# Reshaping a nanobody against a bacterial DUF2949 protein

The target is a small bacterial DUF2949 domain-containing protein, or possibly one domain of it. The binding site is mostly helical, bringing together residues from near both ends of the chain and a neighbouring loop.

Target sequence: MKQEMNASHQEQLLDFLQEKLAISPKAIAMVLRLNEQNPGPLPMLLWQYGLISLEQLEQIFDWMAS

Starting nanobody: QVQLVESGGGLVQAGGSLRLSCAASGSFSSDNVMGWYRQAPGKQRELVAVIPSDGNTKYADSVEGRSTISSDNAKNTVYLQLSSLKPEDTAVYYCNAIEFPRRNPNRATKYWGQGTQVTVSS

Backbone model:
């Protein structure tokens, strides 16, 4: 249960993307850089740039809602 | 708080069409993505289509080319047009919304409707 959400919640999301979904570190770095200029939900940036499938998008939504 | 209500389901013959509607009552306070899921008997719920606020829609392979998701912002309603229906499309169809709080955009809140049954006879 992720009840204490400091800066580490984003780190946990990034770990999920890499370890469970096998999203490349390069893709993650790209969306993090894009997010600095125009903040928004990381899964939508990943999807916008064709970096994830619809199934992966659903898994990210489920993780973020847990 | 947002409530989602689906309508438009029913019994249809194979090859037929249906238009499902999802009306949202209330307002989202932040960025959101709406979509449709379905769950056939004995199967896991699966994502069918999504429509983000920018309109960049995406479809599951199983319905691509046979479905269209759209929105009418004036009516606060999202639609799923299904065509060339097959018996395997028989399922309960659920409207869904994902809201990303501005304060913590790495989190999300899910909203679900109660579902509408689509039954496709051969």
């Amino acid at each position: 249960m992720k009840q204490e959400m400091n800066a580490s919640h984003q780190e946990q999301l990034l770990d999920f993307l890499q370890e469970k979904l096998a999203i490349s570190p390069k893709a993650i770095a790209m969306v993090l850089r894009l997010n600095e200029q125009n903040p928004g939900p990381l899964p939508m940036l990943l999807w916008q740039y064709g970096l994830i499938s619809l199934e992966q998008l659903e898994q990210i939504f489920d993780w973020m809602a847990s | 708080q947002v409530q989602l209500v689906e309508s438009g389901g029913g019994l249809v013959q194979a090859g037929g069409s249906l238009r499902l509607s999802c009306a949202a009552s209330g307002s989202f306070s932040s960025d959101n993505v709406m979509g449709w899921y379905r769950q056939a008997p004995g199967k896991q719920r699966e994502l069918v289509a999504v429509i983000p606020s920018d309109g960049n829609t995406k479809y599951a392979d199983s319905v691509e080319g046979r479905s269209t998701i759209s929105s009418d912002n004036a009516k606060n309603t999202v639609y799923l047009q299904l065509s060339s229906l097959k018996p395997e499309d028989t399922a309960v169809y659920y409207c869904n919304a994902i809201e990303f709080p501005r304060r913590n955009p790495n989190r999300a809140t899910k909203y679900w409707g109660q579902g509408t049954q689509v039954t496709v006879s051969s």

All structures and outcomes here are predictions from a structural model, unverified by experiment. Residues are numbered sequentially along each chain, not by an antibody scheme. Every swap is in the nanobody, and each variant is built on and compared with the running best, initially the starting design.

## Variant 1

What does V33G + K58R + N106Q do, with one swap in each CDR? It gives a much poorer predicted binder, which is dropped.

Originally, Val33 rests on the target's Met44, Lys58 lies against its Trp47 and Leu54, and Asn106 touches its Gln10 and Leu13, with a backbone hydrogen bond to its His9. The variant has no reliable pose. Glycine removes a hydrophobic side chain, a plausible cost, but the swaps cannot be separated.

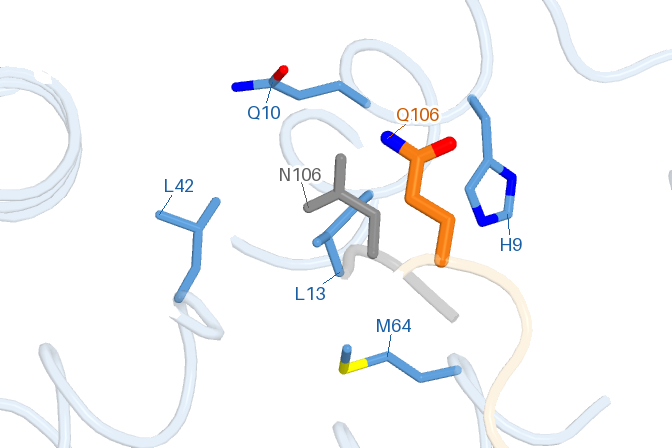
N106Q near target His9, Gln10 and Leu13, overlaid on the earlier pose, with the old side chain gray, the new one orange and target residues blue. These views use one predicted model apiece and draw its polar contacts as dashes; the text follows the consensus of the predictions, so the two can differ.

## Variant 2

How does V33I + K58N + I98F fare? This is a far poorer predicted binder, so the starting design stays.

The model cannot place it with confidence. Asparagine lacks the long carbon chain that Lys58 lays against target Trp47 and Leu54, while the larger Ile33 and Phe98 might crowd target Met44 and Phe61, respectively.

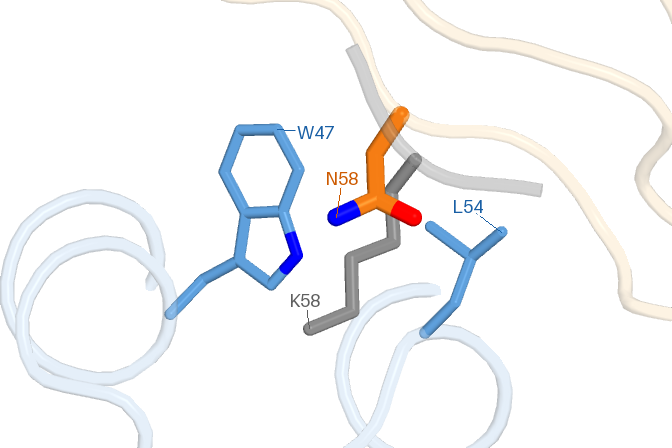
K58N beside target Trp47 and Leu54.

## Variant 3

What follows from N56L + I98V + N106Y? The variant is a better predicted binder and becomes the running best.

In CDR3, Tyr106 trades the asparagine's backbone bond to target His9 for a hydrogen bond to Gln10, and packs against the target's His9, Gln10, Leu13 and Leu42. A broad ring with a polar tip plausibly suits this mixed patch. Val98 keeps the contact with target Phe61. In CDR2, Leu56 makes a backbone hydrogen bond to target Trp47, where Asn56 only packed.

Elsewhere, the nanobody's Val33, Phe100 and Arg107 gain contacts with target Phe61, Pro43 and Ser66, respectively. The credit belongs to the swaps as a group.

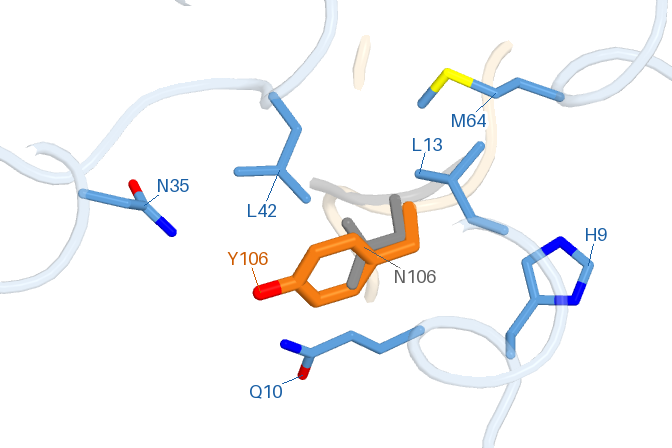
N106Y among target His9, Gln10, Leu13 and Leu42.

## Variant 4

What happens when P52S + A108V is added? A better predicted binder results, and it takes over as the running best.

In CDR2, Pro52 lay on target Met44, whereas Ser52 meets Trp47. In CDR3, Val108 keeps the alanine's backbone-to-backbone hydrogen bond with target Met64 and extends its packing to Ala65, as suits a slightly larger hydrophobic group.

The nanobody's Val33 and Leu56 now also pack against target Trp47, and Lys58 bonds to the backbone of target Ile52, although Arg107 loses its bond to target Ser66. Removing the proline may let CDR2 settle around the tryptophan, but neither swap is tested alone.

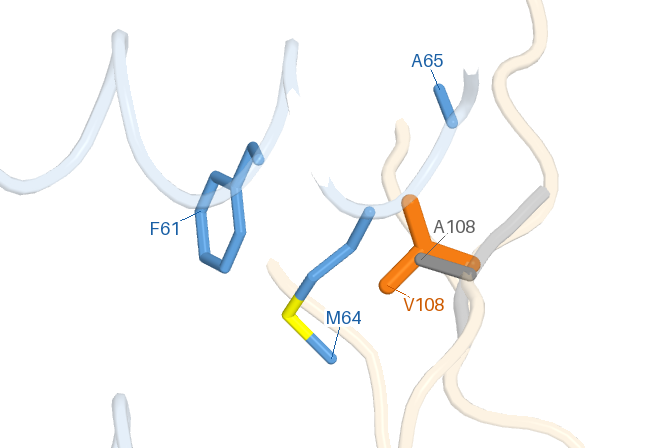
A108V beside target Phe61, Met64 and Ala65.

## Variant 5

Where does D31I + R102P lead? It leads to a much poorer predicted binder and is set aside.

Asp31 in CDR1 only grazes target Pro41, and Arg102 in CDR3 has no lasting target contact; nor does either replacement. Yet Val33 loses target Trp47, and Lys58 loses target Ile52 and Ser53. New contacts from Asn32 to target Met44 and Arg107 to target Ser66 apparently do not compensate. The effect seems indirect, perhaps through loop shape.

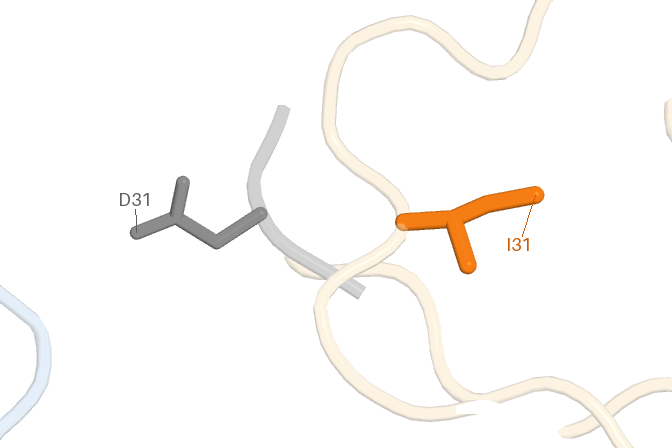
D31I, with the old binder overlaid on the new pose and no target residue close enough to draw.

## Variant 6

How does F28L + D31I + R103V compare? It is a poorer predicted binder, and the running best stands.

Position 28 in CDR1 makes no consistent target contact with either side chain, and Ile31 gives up the faint touch on target Pro41. In CDR3, Arg103 brushes target Asn6, while Val103 brushes Lys2 and Asn6. These marginal contacts do not explain the decline.

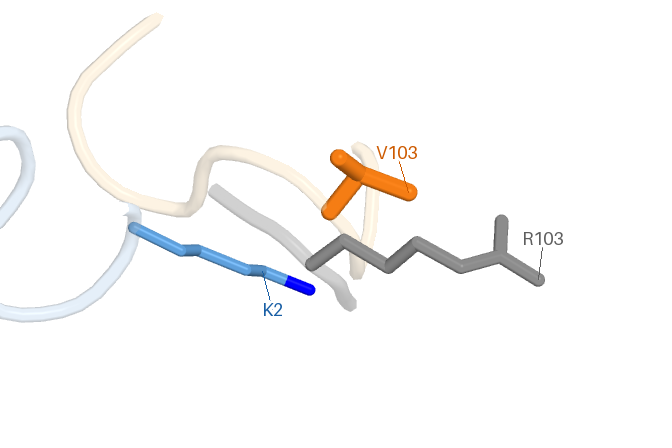
R103V near target Lys2.

## Variant 7

What about R103V + T109I, both in CDR3? The variant is neither a better nor a poorer predicted binder, and is not kept.

Val103 loses the arginine's glancing contact with target Asn6, and neither Thr109 nor Ile109 holds on to the target. Hydrophobic side chains probably gain little here because they have no target surface to cover.

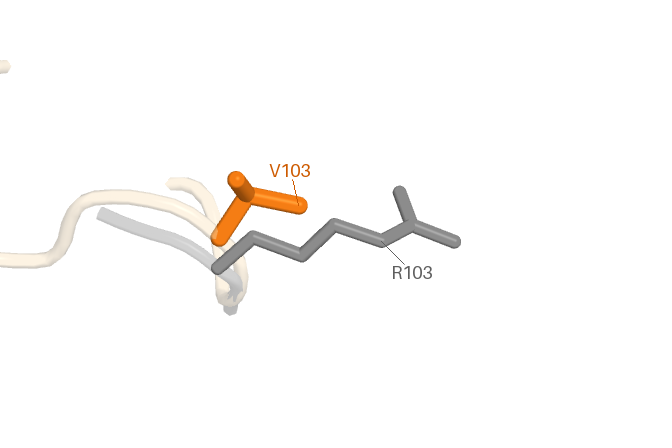
R103V, with no target residue within drawing range.

## Variant 8

And D31I + R103V + T109I? This combination is a far poorer predicted binder and is discarded.

Ile31 and Ile109 form no stable target contacts, and Val103 only skims target Asn6. Val108 gains target Phe61, but Val33 and Lys58 both come off target Trp47, and Lys58 loses its bond to target Ile52.

Only D31I separates this from variant 7, so it accounts for the drop in this background. Since Asp31 hardly meets the target, it may help by keeping CDR1 in a suitable shape.

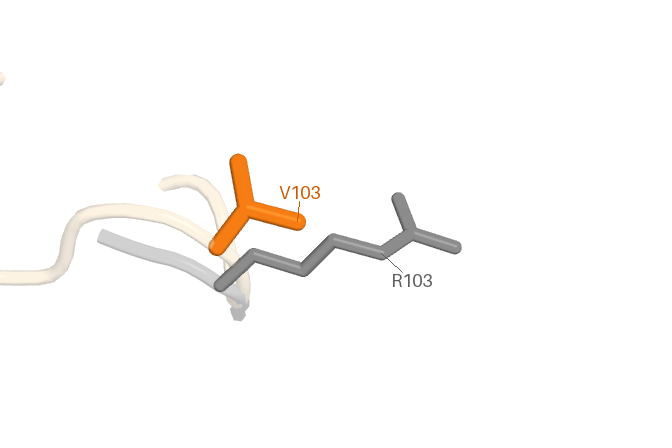
R103V in this combination, with no target residue near enough to show.

## Variant 9

What is the effect of F28L + P101L + R103V? As a predicted binder it is about level with the running best, which is retained.

None of the three new side chains engages the target steadily, and only Arg103 touched it before, lightly. The nanobody's Asn104 gains packing and a hydrogen bond with target His9, without evident benefit. Variant 6 shares F28L + R103V, so the comparison again casts suspicion on D31I.

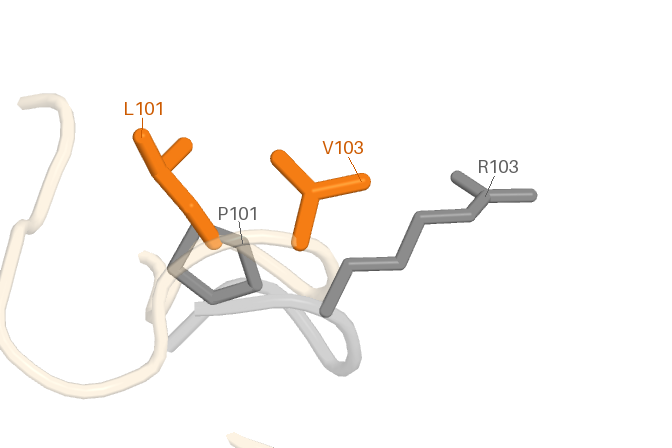
R103V and P101L, with no target residue close enough to appear.

## Variant 10

What does S52Y + Y106T + V108I bring? It brings a poorer predicted binder and goes no further.

Tyr52 lies on target Met44 instead of Trp47. Thr106 hydrogen-bonds to target His9 but gives up the tyrosine's bond to Gln10 and its reach to Leu13. Ile108 keeps the valine's contacts and adds target Phe61.

Meanwhile Val33 loses target Trp47, and Lys58 loses target Ile52 and Ser53. A bulky ring at 52 may displace its neighbours, though the smaller side chain at 106 could also be responsible.

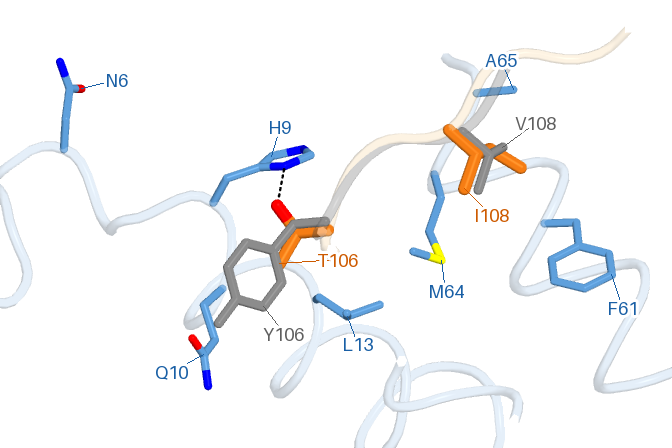
Y106T and V108I with target His9, Gln10, Leu13, Phe61, Met64 and Ala65.

## Variant 11

How does L56Y + F100L turn out? A much poorer predicted binder emerges, leaving the running best in place.

No dependable pose is found. Leu56 had packed against target Trp47 and Gln48, while Phe100 in CDR3 spanned the target's Pro41, Pro43, Met44, Phe61 and Met64. Leucine may fill that hydrophobic site less well than a flat ring, or tyrosine may fit badly at 56.

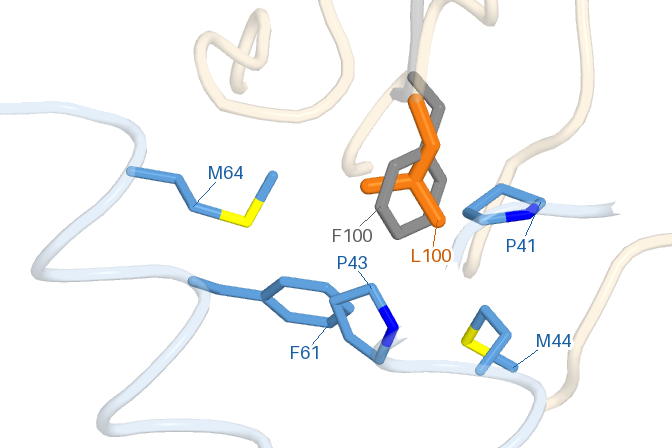
F100L amid target Pro41, Pro43, Met44, Phe61 and Met64.

## Variant 12

What comes of V50L + F100Y + N104R? The variant is a far poorer predicted binder and is not carried forward.

Its placement is too uncertain to read contacts. Val50 in CDR2 had sat against target Trp47 and Leu54, where leucine may be too large. Tyr100 would bring a hydroxyl into nonpolar surroundings, and Arg104 adds charge where asparagine only brushed target Asn6 and His9. Any of these could contribute.

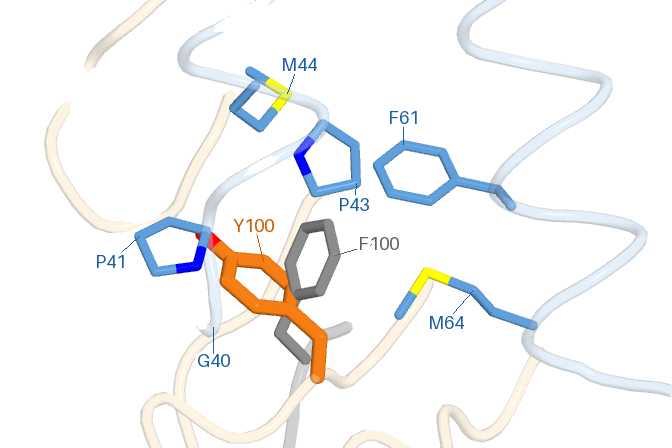
F100Y near target Pro41, Pro43, Met44, Phe61 and Met64.

## Variant 13

How does the design respond to K58W + Y106Q? It becomes a much poorer predicted binder, so both swaps are dropped.

The model settles on no convincing pose. Lys58 had packed along target Trp47, Ser53 and Leu54 while bonding to the Ile52 backbone, a double role that a rigid tryptophan is unlikely to copy. Gln106 lacks the ring that covered target His9, Gln10 and Leu13.

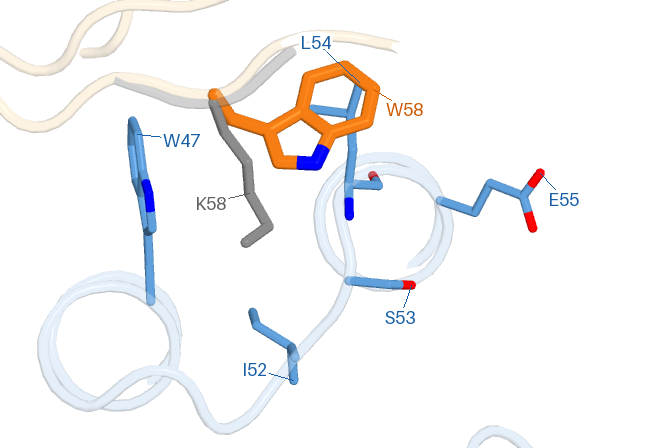
K58W overlaid on the earlier pose, beside target Trp47, Ile52, Ser53 and Leu54.

## Variant 14

What does V33M + V50P + S52I produce? It produces a far poorer predicted binder, and the running best is unchanged.

All three original residues touch target Trp47, with Val33 also reaching the target's Met44 and Phe61, and Val50 its Leu54. The variant cannot be docked with confidence. Larger side chains may crowd this cluster, and proline may distort the strand leading into CDR2.

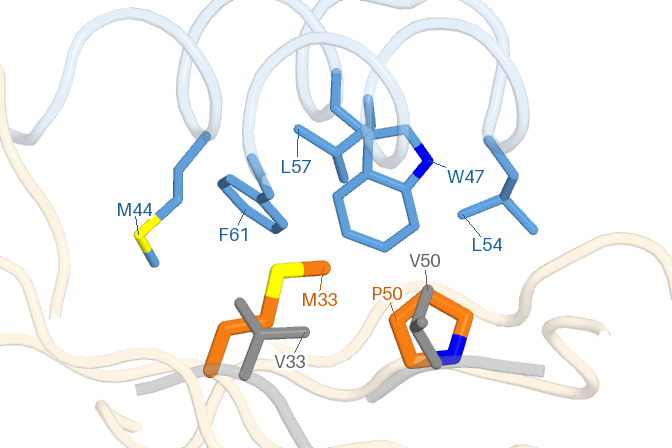
V33M and V50P with target Met44, Trp47, Leu54 and Phe61.

## Variant 15

What about the adjacent swaps I51D + S52V? Together they make a much poorer predicted binder, which is abandoned.

No trustworthy pose remains. Ile51 scarcely touches target Trp47 and usually points into a nanobody's core, where a charge would be disruptive. Branched Val52 may also fit against that tryptophan less easily than serine does.

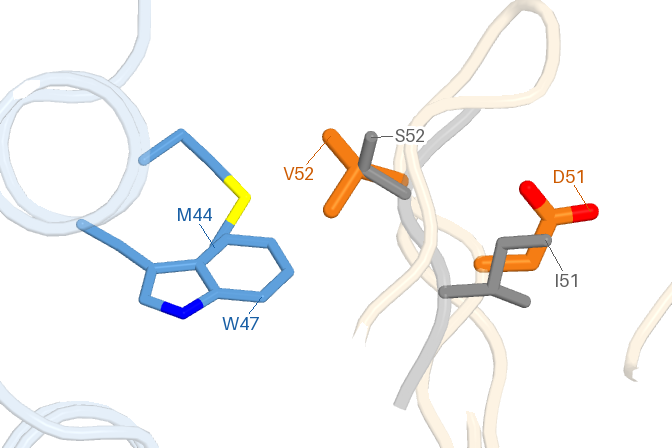
S52V and I51D near target Met44 and Trp47.

## Variant 16

What results from V50I + Y59I + N104Y? This is a far poorer predicted binder and does not replace the running best.

Ile50 still packs against target Trp47 and Leu54, and position 59 in CDR2 still only grazes Leu54. Tyr104 firms up a faint contact with target Asn6, and Asp31 one with target Pro41. However, Val33 and Ser52 lose target Trp47, and Lys58 loses its bond to target Ile52. The extra bulk at 50 may push these neighbours away, though it is not tested alone.

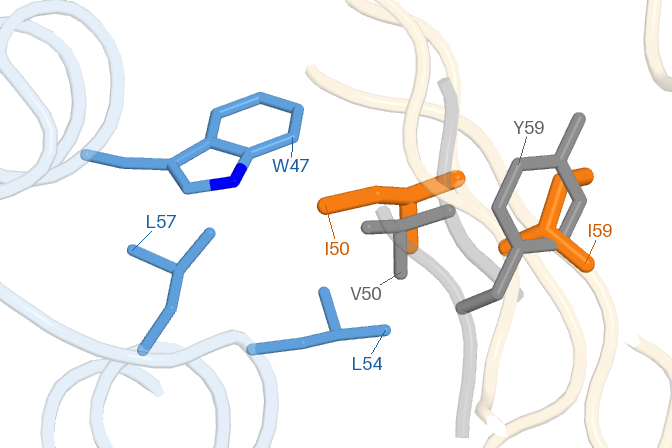
V50I and Y59I with target Trp47, Leu54 and Leu57.

## The best design and what the target favors

The best design is variant 4, carrying P52S + N56L + I98V + N106Y + A108V. It is a much better predicted binder than the start, with a moderately confident interface.

Final sequence: QVQLVESGGGLVQAGGSLRLSCAASGSFSSDNVMGWYRQAPGKQRELVAVISSDGLTKYADSVEGRSTISSDNAKNTVYLQLSSLKPEDTAVYYCNAVEFPRRNPYRVTKYWGQGTQVTVSS

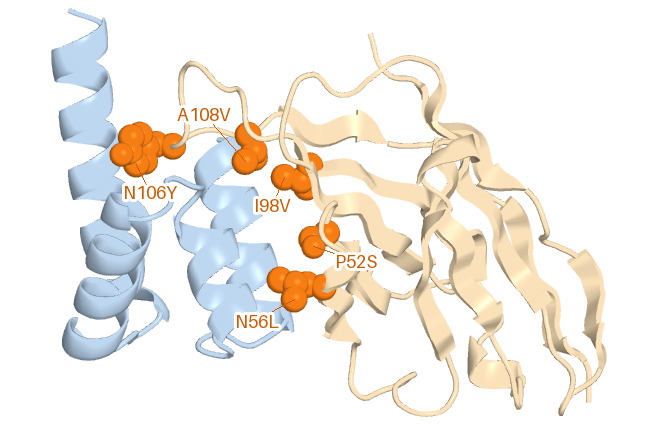
The final complex, with the target pale blue, the nanobody pale orange and side chains that differ from the start as orange spheres.

The predictions favor compact side chains around target Trp47: the nanobody's Val33, Val50 and Ser52, flanked by Leu56 and by a Lys58 that both packs and bonds to the target backbone. In CDR3, they favor Phe100 in the hydrophobic site between target Pro41 and Met64, Val98 on target Phe61, and Val108 on target Met64 and Ala65. Tyr106 suits the partly polar patch of target His9, Gln10 and Leu13.

The nanobody's Lys110 adds a salt bridge to target Asp62, and its framework residues Tyr37 and Leu47 meet target Glu58, though none of these three is varied.

The predictions argue against bulk at nanobody positions 33, 50 and 52, and against replacing Lys58 or Phe100, although that evidence comes from combined swaps. The clearest single warning is D31I, which hurts despite lying at the edge of the interface. Hydrophobic swaps at 28, 101, 103 and 109 offer no predicted gain.